Target, a phage major capsid protein from Microbacterium (possibly a single domain of it): MALTNLNNELNNLRDTASKIRSDFATEVAALNANDKLSMAGKRAELDRREPEYRAKLTELSDRETAALENTRQSLRRQITGTATDGDVIAFRDAHDRAATLKTPYDARDAMSRALDVGDQALAKAILDTAIGKGWDDAVTSYTSANPDMATTINDLYDLHRWTDNVQNEFQRSMAYQLPEARLKDAAEGQFANGTVYP

Starting binder, an 88-residue minibinder: SLRDRIIEFMEEAKDRDELEALAQLFVLMRDALKFPPDPKYEALLQQALRILQQRFPSRDLQRLIQKYEERLRRRRGRFPRIRFFPHH

The two are predicted to dock like this:
Amino acid sequence: MALTNLNNELNNLRDTASKIRSDFATEVAALNANDKLSMAGKRAELDRREPEYRAKLTELSDRETAALENTRQSLRRQITGTATDGDVIAFRDAHDRAATLKTPYDARDAMSRALDVGDQALAKAILDTAIGKGWDDAVTSYTSANPDMATTINDLYDLHRWTDNVQNEFQRSMAYQLPEARLKDAAEGQFANGTVYP
Amino acid sequence: SLRDRIIEFMEEAKDRDELEALAQLFVLMRDALKFPPDPKYEALLQQALRILQQRFPSRDLQRLIQKYEERLRRRRGRFPRIRFFPHH
Repeated sequence: MALTNLNNELNNLRDTASKIRSDFATEVAALNANDKLSMAGKRAELDRREPEYRAKLTELSDRETAALENTRQSLRRQITGTATDGDVIAFRDAHDRAATLKTPYDARDAMSRALDVGDQALAKAILDTAIGKGWDDAVTSYTSANPDMATTINDLYDLHRWTDNVQNEFQRSMAYQLPEARLKDAAEGQFANGTVYP
Repeated sequence: SLRDRIIEFMEEAKDRDELEALAQLFVLMRDALKFPPDPKYEALLQQALRILQQRFPSRDLQRLIQKYEERLRRRRGRFPRIRFFPHH
């Protein structure tokens, strides 16, 4: 599948981010174990180190965003081609018509009609809308009629389903978030961040 | 916003697959929000649990939660590997 390289890259980014998050947690634990530092000294050292860790995670998050967008654009170009069909008016008209579709049933019916009459520009515009909306029947209609494009189209569809998934959005948000540091001291460490947990 | 997306997902989850996905999200949120609790996500966690309790018998819900907790425990300190499943 064309998504194998993307998947490997994302897992490498997530593994690197996980190690950075773990290294930060280890550094905080070592800081808490250092009884030669006051709470103010621990806070000062944390304030110096936190931005360095946060910058590393931000860089990795930006690389994930770029990898996802670059792959999405590459797949879309394979479907729509690198140049227009040479008829800009037909292209715009097709996308305007596809934008009026409100339901998966309307899209399925419109795709069937476009394929029946051989309206390639309209079929591709409906496909683009259906991929973004998750309208599986319209996508399947197109790939059944165009089996040589099925792998590329299904990869793009699967990518959209993955990125539009709330569990994956939540996990992505957490992967690049620096864990909250909890400083410890007999007088203040338990409440430095306002929360004590066993 | 992610919070708004979570609310929308909870309000729209209807079929078995969507409700199982909600159970997975519940487990992910509960684990990530242990320390420290964020009040805005705490309300979402409680709402997700109420929806799940209404839609699954108690024993089935316990099994489903245990399934996703075991999956998460195997990956503790790391996010799961990302896989794109073939769709067709």

The site had two main parts. Binder helices 1 and 2 covered the target's V166, Q167, F170 and M174, while the binder's C-terminal tail ran past the target's N7, N11 and D15 and reached a hydrophobic patch formed by L3, L6, L10, L159 and W162. Every structure and outcome here was computed, and none rests on a binding measurement. Each design was compared with the template, the best design up to that point.

Design 1 carried R78->E and R81->K. Following these mutations, the complex showed greatly impaired predicted binding. Both tail arginines had formed salt bridges with target D15, and the variant could not be placed reliably. Lysine keeps the charge, but glutamate may have repelled D15. The template was kept.

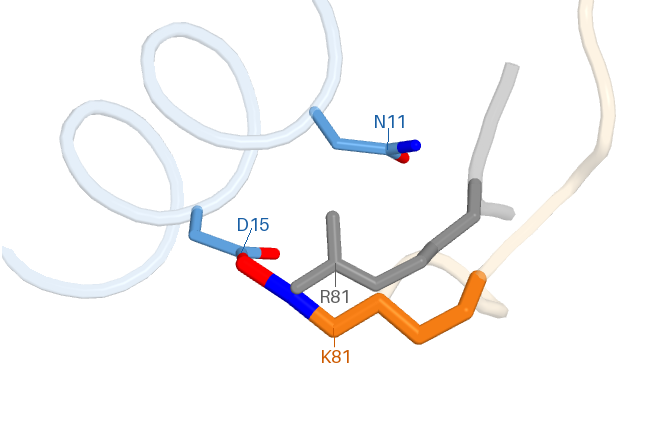
R81->K near target N11 and D15, with the old side chain gray, the new one orange and target residues blue. The close-ups each come from a single predicted structure, whose polar contacts are dashed; the description keeps to bonds found in a majority of the models.

Design 2 carried A21->L and R83->Y. Predicted direction of binding: essentially none. Binder position 21, in helix 2, kept its hydrogen bond to target Q167, which needs only the backbone. In the tail, R83 had grazed target N7 and W162, whereas Y83 made a backbone hydrogen bond to N7. Neither mutation was retained.

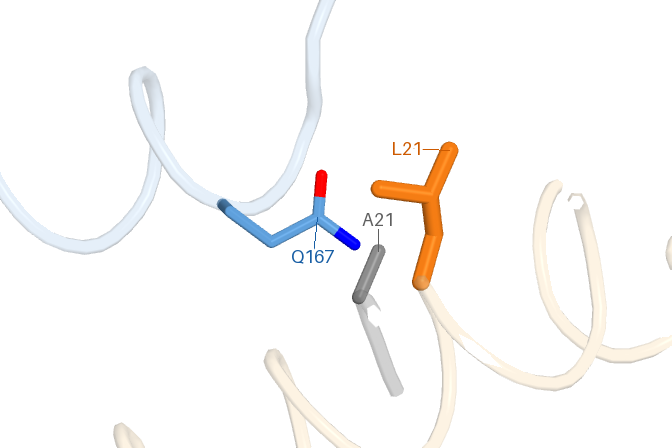
A21->L beside target Q167.

In design 3, L28->M and I82->T likely left complex formation about the same. M28 preserved the helix 2 contacts with target F170 and Q171 and added Q167. The smaller, polar T82 kept the backbone bonds to target N7 and N11 but left L10, R14 and W162, while binder F85 reached N7. Gains and losses may have cancelled, and the template stayed.

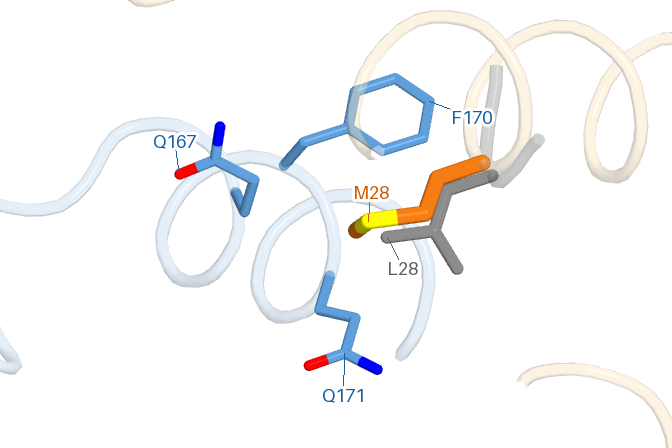
L28->M against target Q167, F170 and Q171.

Design 4, with F35->L and H88->Y, showed severely impaired binding in the prediction. F35, at the end of helix 2, had rested on target Y197, and the terminal H88 had only brushed target N154. Losing the F35 ring may have mattered, but the pose was too uncertain to tell. The pair was dropped.

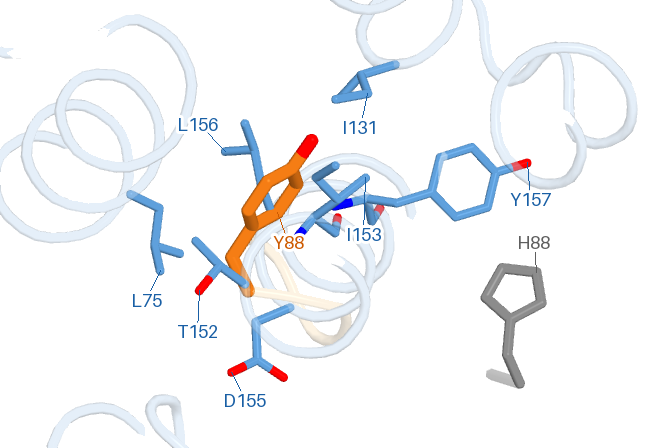
H88->Y laid onto the template's pose, near target residues including I153, D155 and Y157.

Design 5 combined A21->N and H87->Y. Predicted direction: steeply downward. Binder A21 had bonded to target Q167 through its backbone, and tail residue H87 had lain against target D158. No dependable pose emerged. Leucine had been tolerated at 21, so size alone there was an unlikely cause. Both were discarded.

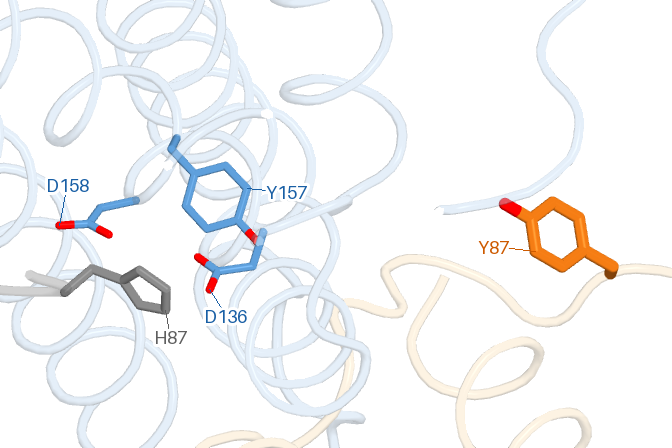
H87->Y laid onto the template's pose, near target D136, Y157 and D158.

In design 6, F35->Y, G77->N and R81->M likely disfavored complex formation strongly. Binder F35 had touched target Y197, and G77, ending helix 4, had made a backbone bond to target S18. Methionine could not reproduce the R81 salt bridge to target D15, a plausible loss, though the model gave no trustworthy placement to check. The template stood.

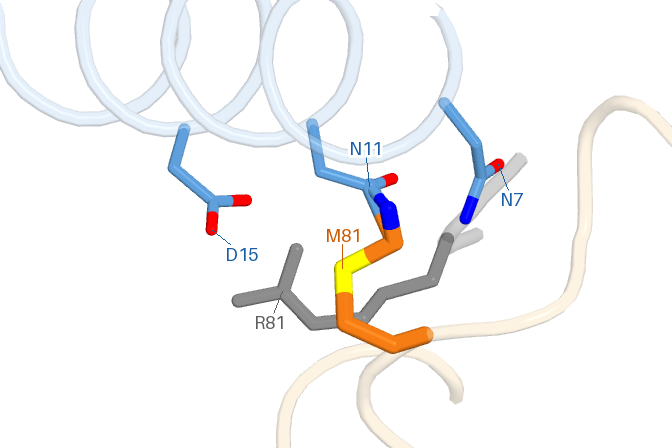
R81->M near target N7, N11 and D15.

Design 7 introduced R5->A and R83->L, after which predicted binding was greatly impaired. R5 had tied helix 1 to the target through a salt bridge with E169 and a hydrogen bond to the D164 backbone, both impossible for alanine. Binder position 83 had already tolerated tyrosine, making R5->A the likelier cause, although the pose was unresolved. Neither was kept.

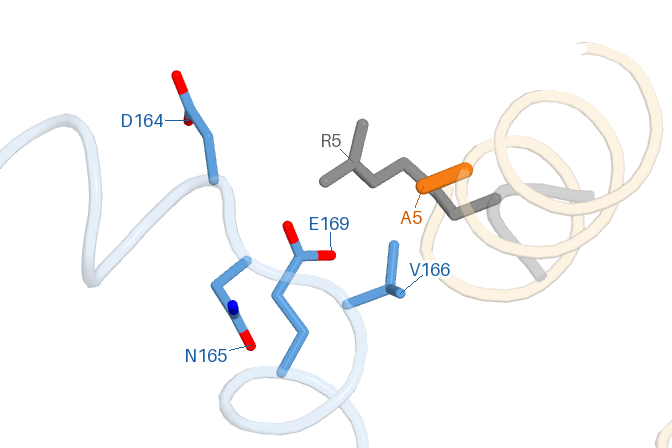
R5->A near target D164, N165, V166 and E169.

Design 8 carried P80->A and I82->V, both in the tail. Predicted direction: upward. A80 gave up the proline's contact with target Q171. V82 held the backbone bonds to target N7 and N11 but released L10, R14 and W162, and binder F85 gained N7. Similar changes in design 3 had brought no benefit, so they did not explain the gain; removing proline may have let the tail settle differently. This became the template.

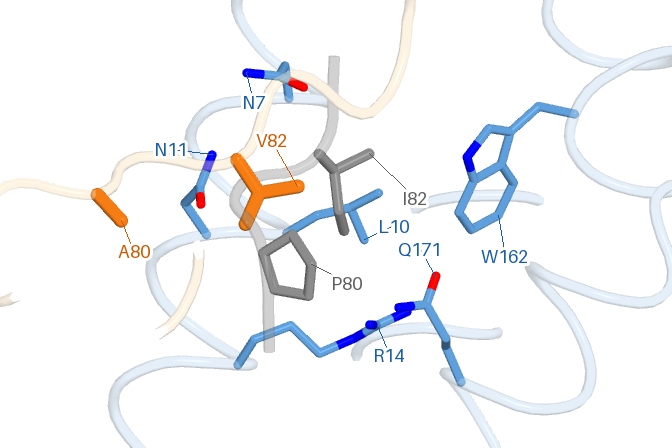
I82->V and P80->A with target N7, L10, N11, R14, W162 and Q171.

In design 9, M10->I and P37->L likely worked heavily against complex formation. Neither M10, in helix 1, nor P37, in the loop after helix 2, had consistently touched the target in the template. The variant had no credible pose, and the contacts offered no explanation. It was set aside.

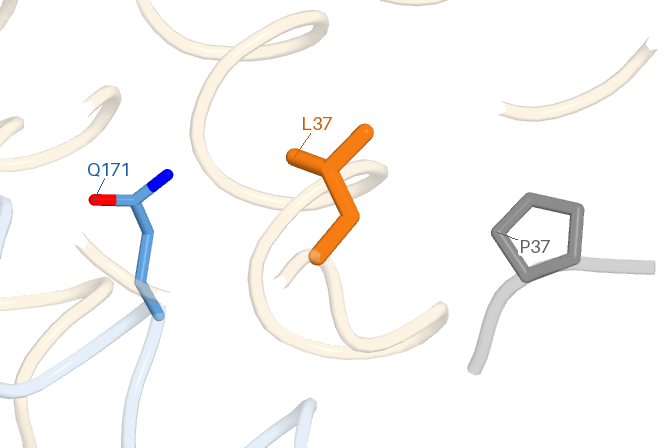
P37->L laid onto the template's pose, with target Q171.

Following P36->Q, E70->R and F79->W in design 10, predicted binding was roughly unchanged. Binder loop position 36 traded target E180 and R182 for M174, P179 and a hydrogen bond to R21. Binder R70 and W79 made no lasting contact. In the tail, H88 gained a bond to target D158 while V82 lost its bond to N7. Design 8 remained the template.

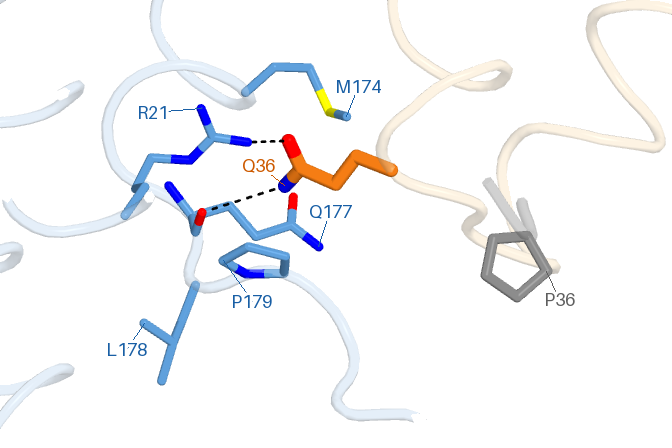
P36->Q near target R21, M174 and P179, with the old binder laid onto the new pose.

Design 11 carried K34->R, F35->E and P36->Q, where helix 2 runs into the loop. Predicted direction: upward. R34 stayed off the target, E35 skimmed target R182, and Q36 moved from target E180 and R182 to P179. Binder Q24 gained a hydrogen bond to target Q167 and H88 reached target M1, while L25 left target V166. Glutamate may have suited the nearby target arginines, but no mutation was isolated. All three were carried forward.

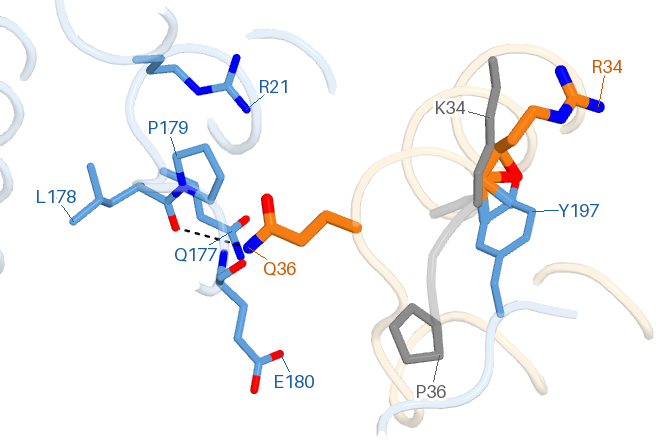
P36->Q and K34->R near target R21, P179 and E180, with the old binder laid onto the new pose.

In design 12, L28->I, E69->L and L72->F likely had little effect on complex formation. Like leucine, I28 covered target Q167, F170 and Q171. In helix 4, L69 made no contact and F72 just reached target Q171. Binder Q36 and D38 gained bonds to target Q177, perhaps offset by Q24 leaving target Q167 and L2 leaving target F170. The template was unchanged.

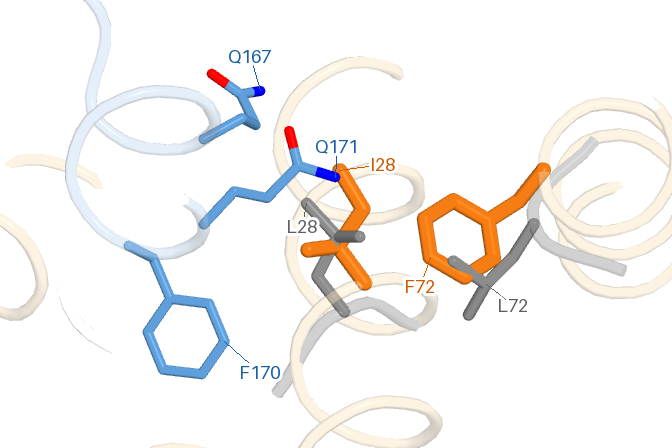
L28->I and L72->F near target Q167, F170 and Q171.

With E35->P and R81->V, design 13 showed impaired predicted binding. R81 had bonded to the target's N8 backbone and N12, lain along N11 and paired with D15. The short, nonpolar valine only grazed target N7, probably the main cost. P35 made no steady contact, and the bond from binder Q24 to target Q167 disappeared. The pair was dropped.

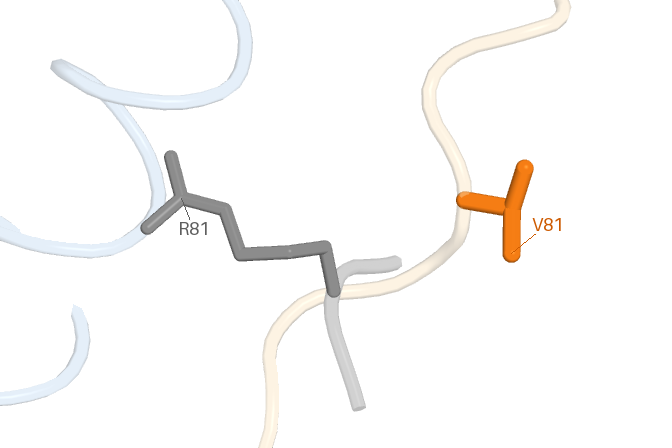
R81->V with the old binder laid onto the new pose and no target residue close enough to draw.

Design 14 combined R30->F, D38->Y and F85->K. Predicted direction: downward. In the template, F85 filled the target patch of L3, L6, L10, L159 and W162, which binder F84 had occupied at the start. K85 abandoned it and merely skirted target D158, as expected for a charge that is costly to bury. The pose shifted, and R81 lost its bonds to target N8 and N12. Binder F30 made no contact, and Y38 reached target M174 and Q177. None was retained.

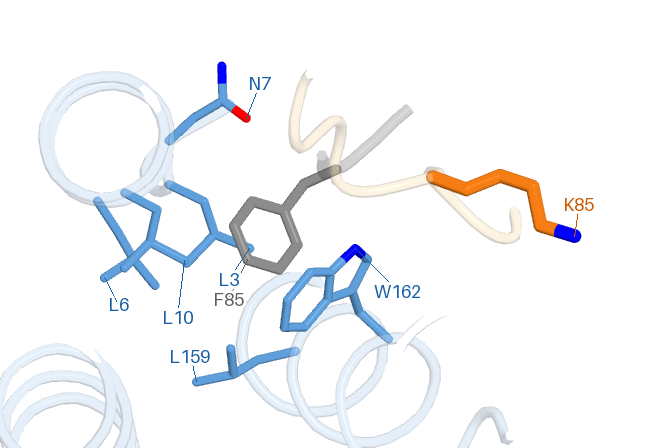
F85->K at target L3, L6, N7, L10, L159 and W162.

In design 15, L33->V and F84->M likely left complex formation largely unaffected. Position 33, in helix 2, stayed clear of the target. M84 kept the backbone bonds to target N7 and W162 and most of the ring's packing, including L10 and R14, though not N11. A flexible hydrophobic side chain apparently sufficed here. Design 11 remained the template.

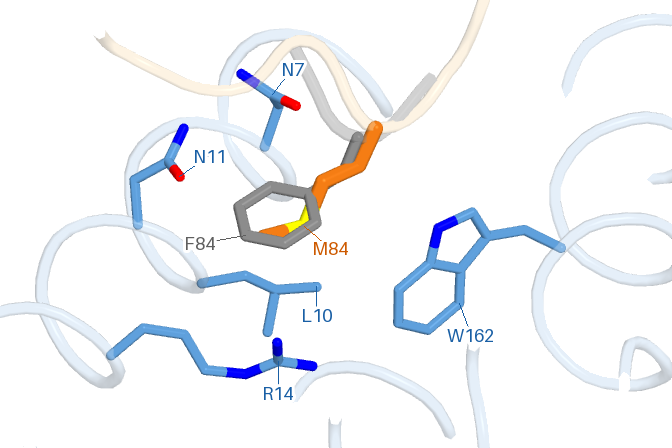
F84->M among target N7, L10, N11, R14 and W162.

Following A21->V and F84->R in design 16, predicted binding was severely impaired. R84 left the target surface around L10 and W162 and formed a salt bridge with target D136 in a shifted pose. V21 lost the backbone bond to target Q167, and binder L25 came off target F170. Since methionine had been tolerated at 84, charge was a plausible culprit, though V21 may have contributed. The design was discarded.

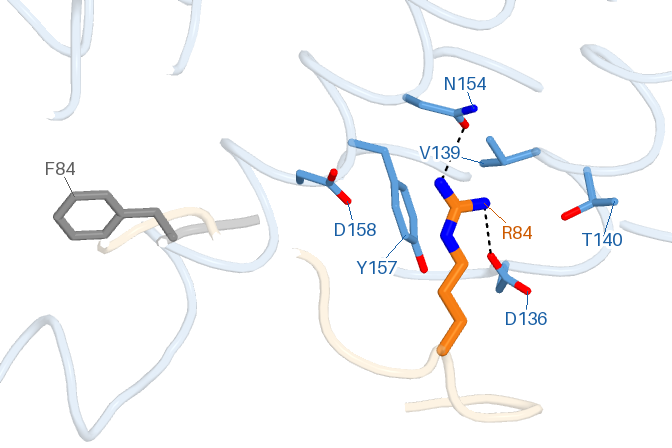
F84->R near target D136, Y157 and D158, with the old binder laid onto the new pose.

Design 17 carried P37->L and F79->W. Predicted direction: upward. Binder P37 had touched target R182, whereas L37 nestled among target R21, M174, Q177 and P179. Binder Q36 left P179 and bonded backbone to backbone with target E180, and D38 gained target M174. W79 made no steady contact, which pointed to the leucine without isolating it. P37->L had fared poorly in design 9, so its effect may have depended on M10->I or on the since-altered binder residues 34 to 36. This became the template.

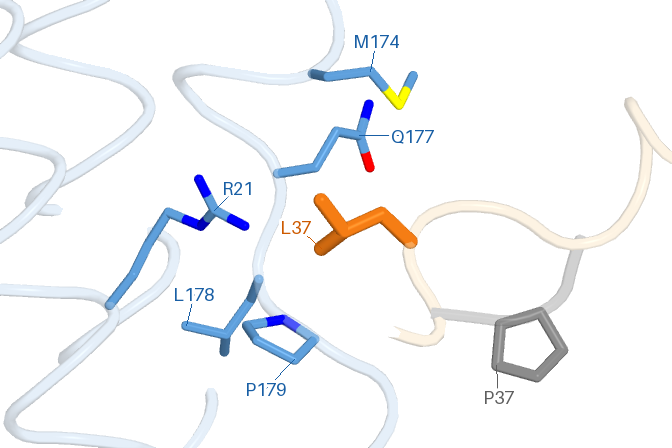
P37->L near target R21, M174, Q177 and P179, with the old binder laid onto the new pose.

In design 18, A23->V, D38->N and L45->Y likely made little difference to complex formation. N38 touched target M174 as aspartate had, suggesting the charge was dispensable. V23 in helix 2 and Y45 in helix 3 stayed off the target, and binder Q24 lost its bond to target Q167. None was adopted.

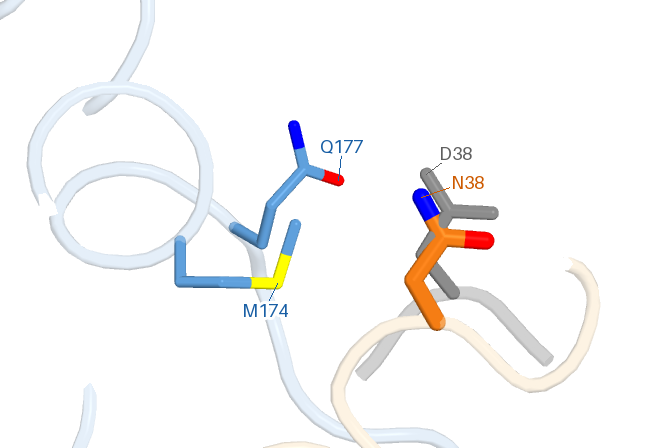
D38->N beside target M174 and Q177.

The best overall was design 17, carrying K34->R, F35->E, P36->Q, P37->L, F79->W, P80->A and I82->V. It was predicted to bind far better than the start, with a confidently modelled interface.

Final sequence: SLRDRIIEFMEEAKDRDELEALAQLFVLMRDALREQLDPKYEALLQQALRILQQRFPSRDLQRLIQKYEERLRRRRGRWARVRFFPHH

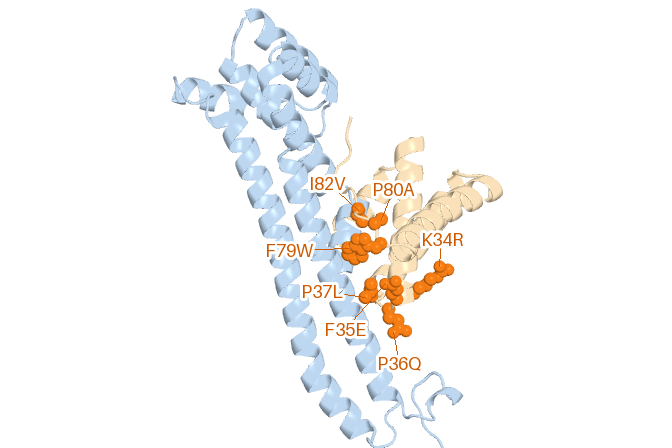
The final complex, with the target pale blue, the binder pale orange and side chains differing from the start as orange spheres.

The predictions favored hydrophobic binder residues around target F170 (L2, L25, L28, M29 and A32), with methionine or isoleucine tolerated at 28. Beside them, binder R5 paired with target E169 and Q24 bonded to target Q167. After helix 2, the favored arrangement put binder E35 against target R21, the Q36 backbone against target E180, and L37 between target M174 and P179.

In the tail, the models favored arginine at 81 for the target's polar N8, N11 and N12, backbone bonds from 82 to target N7 and N11, phenylalanine or methionine at 84, and phenylalanine at 85 for the leucine-rich patch around target W162. They argued against positive charge at binder 84 or 85 and against replacing R5, R78 or R81, with the caution that each of these changes had been tried only alongside others.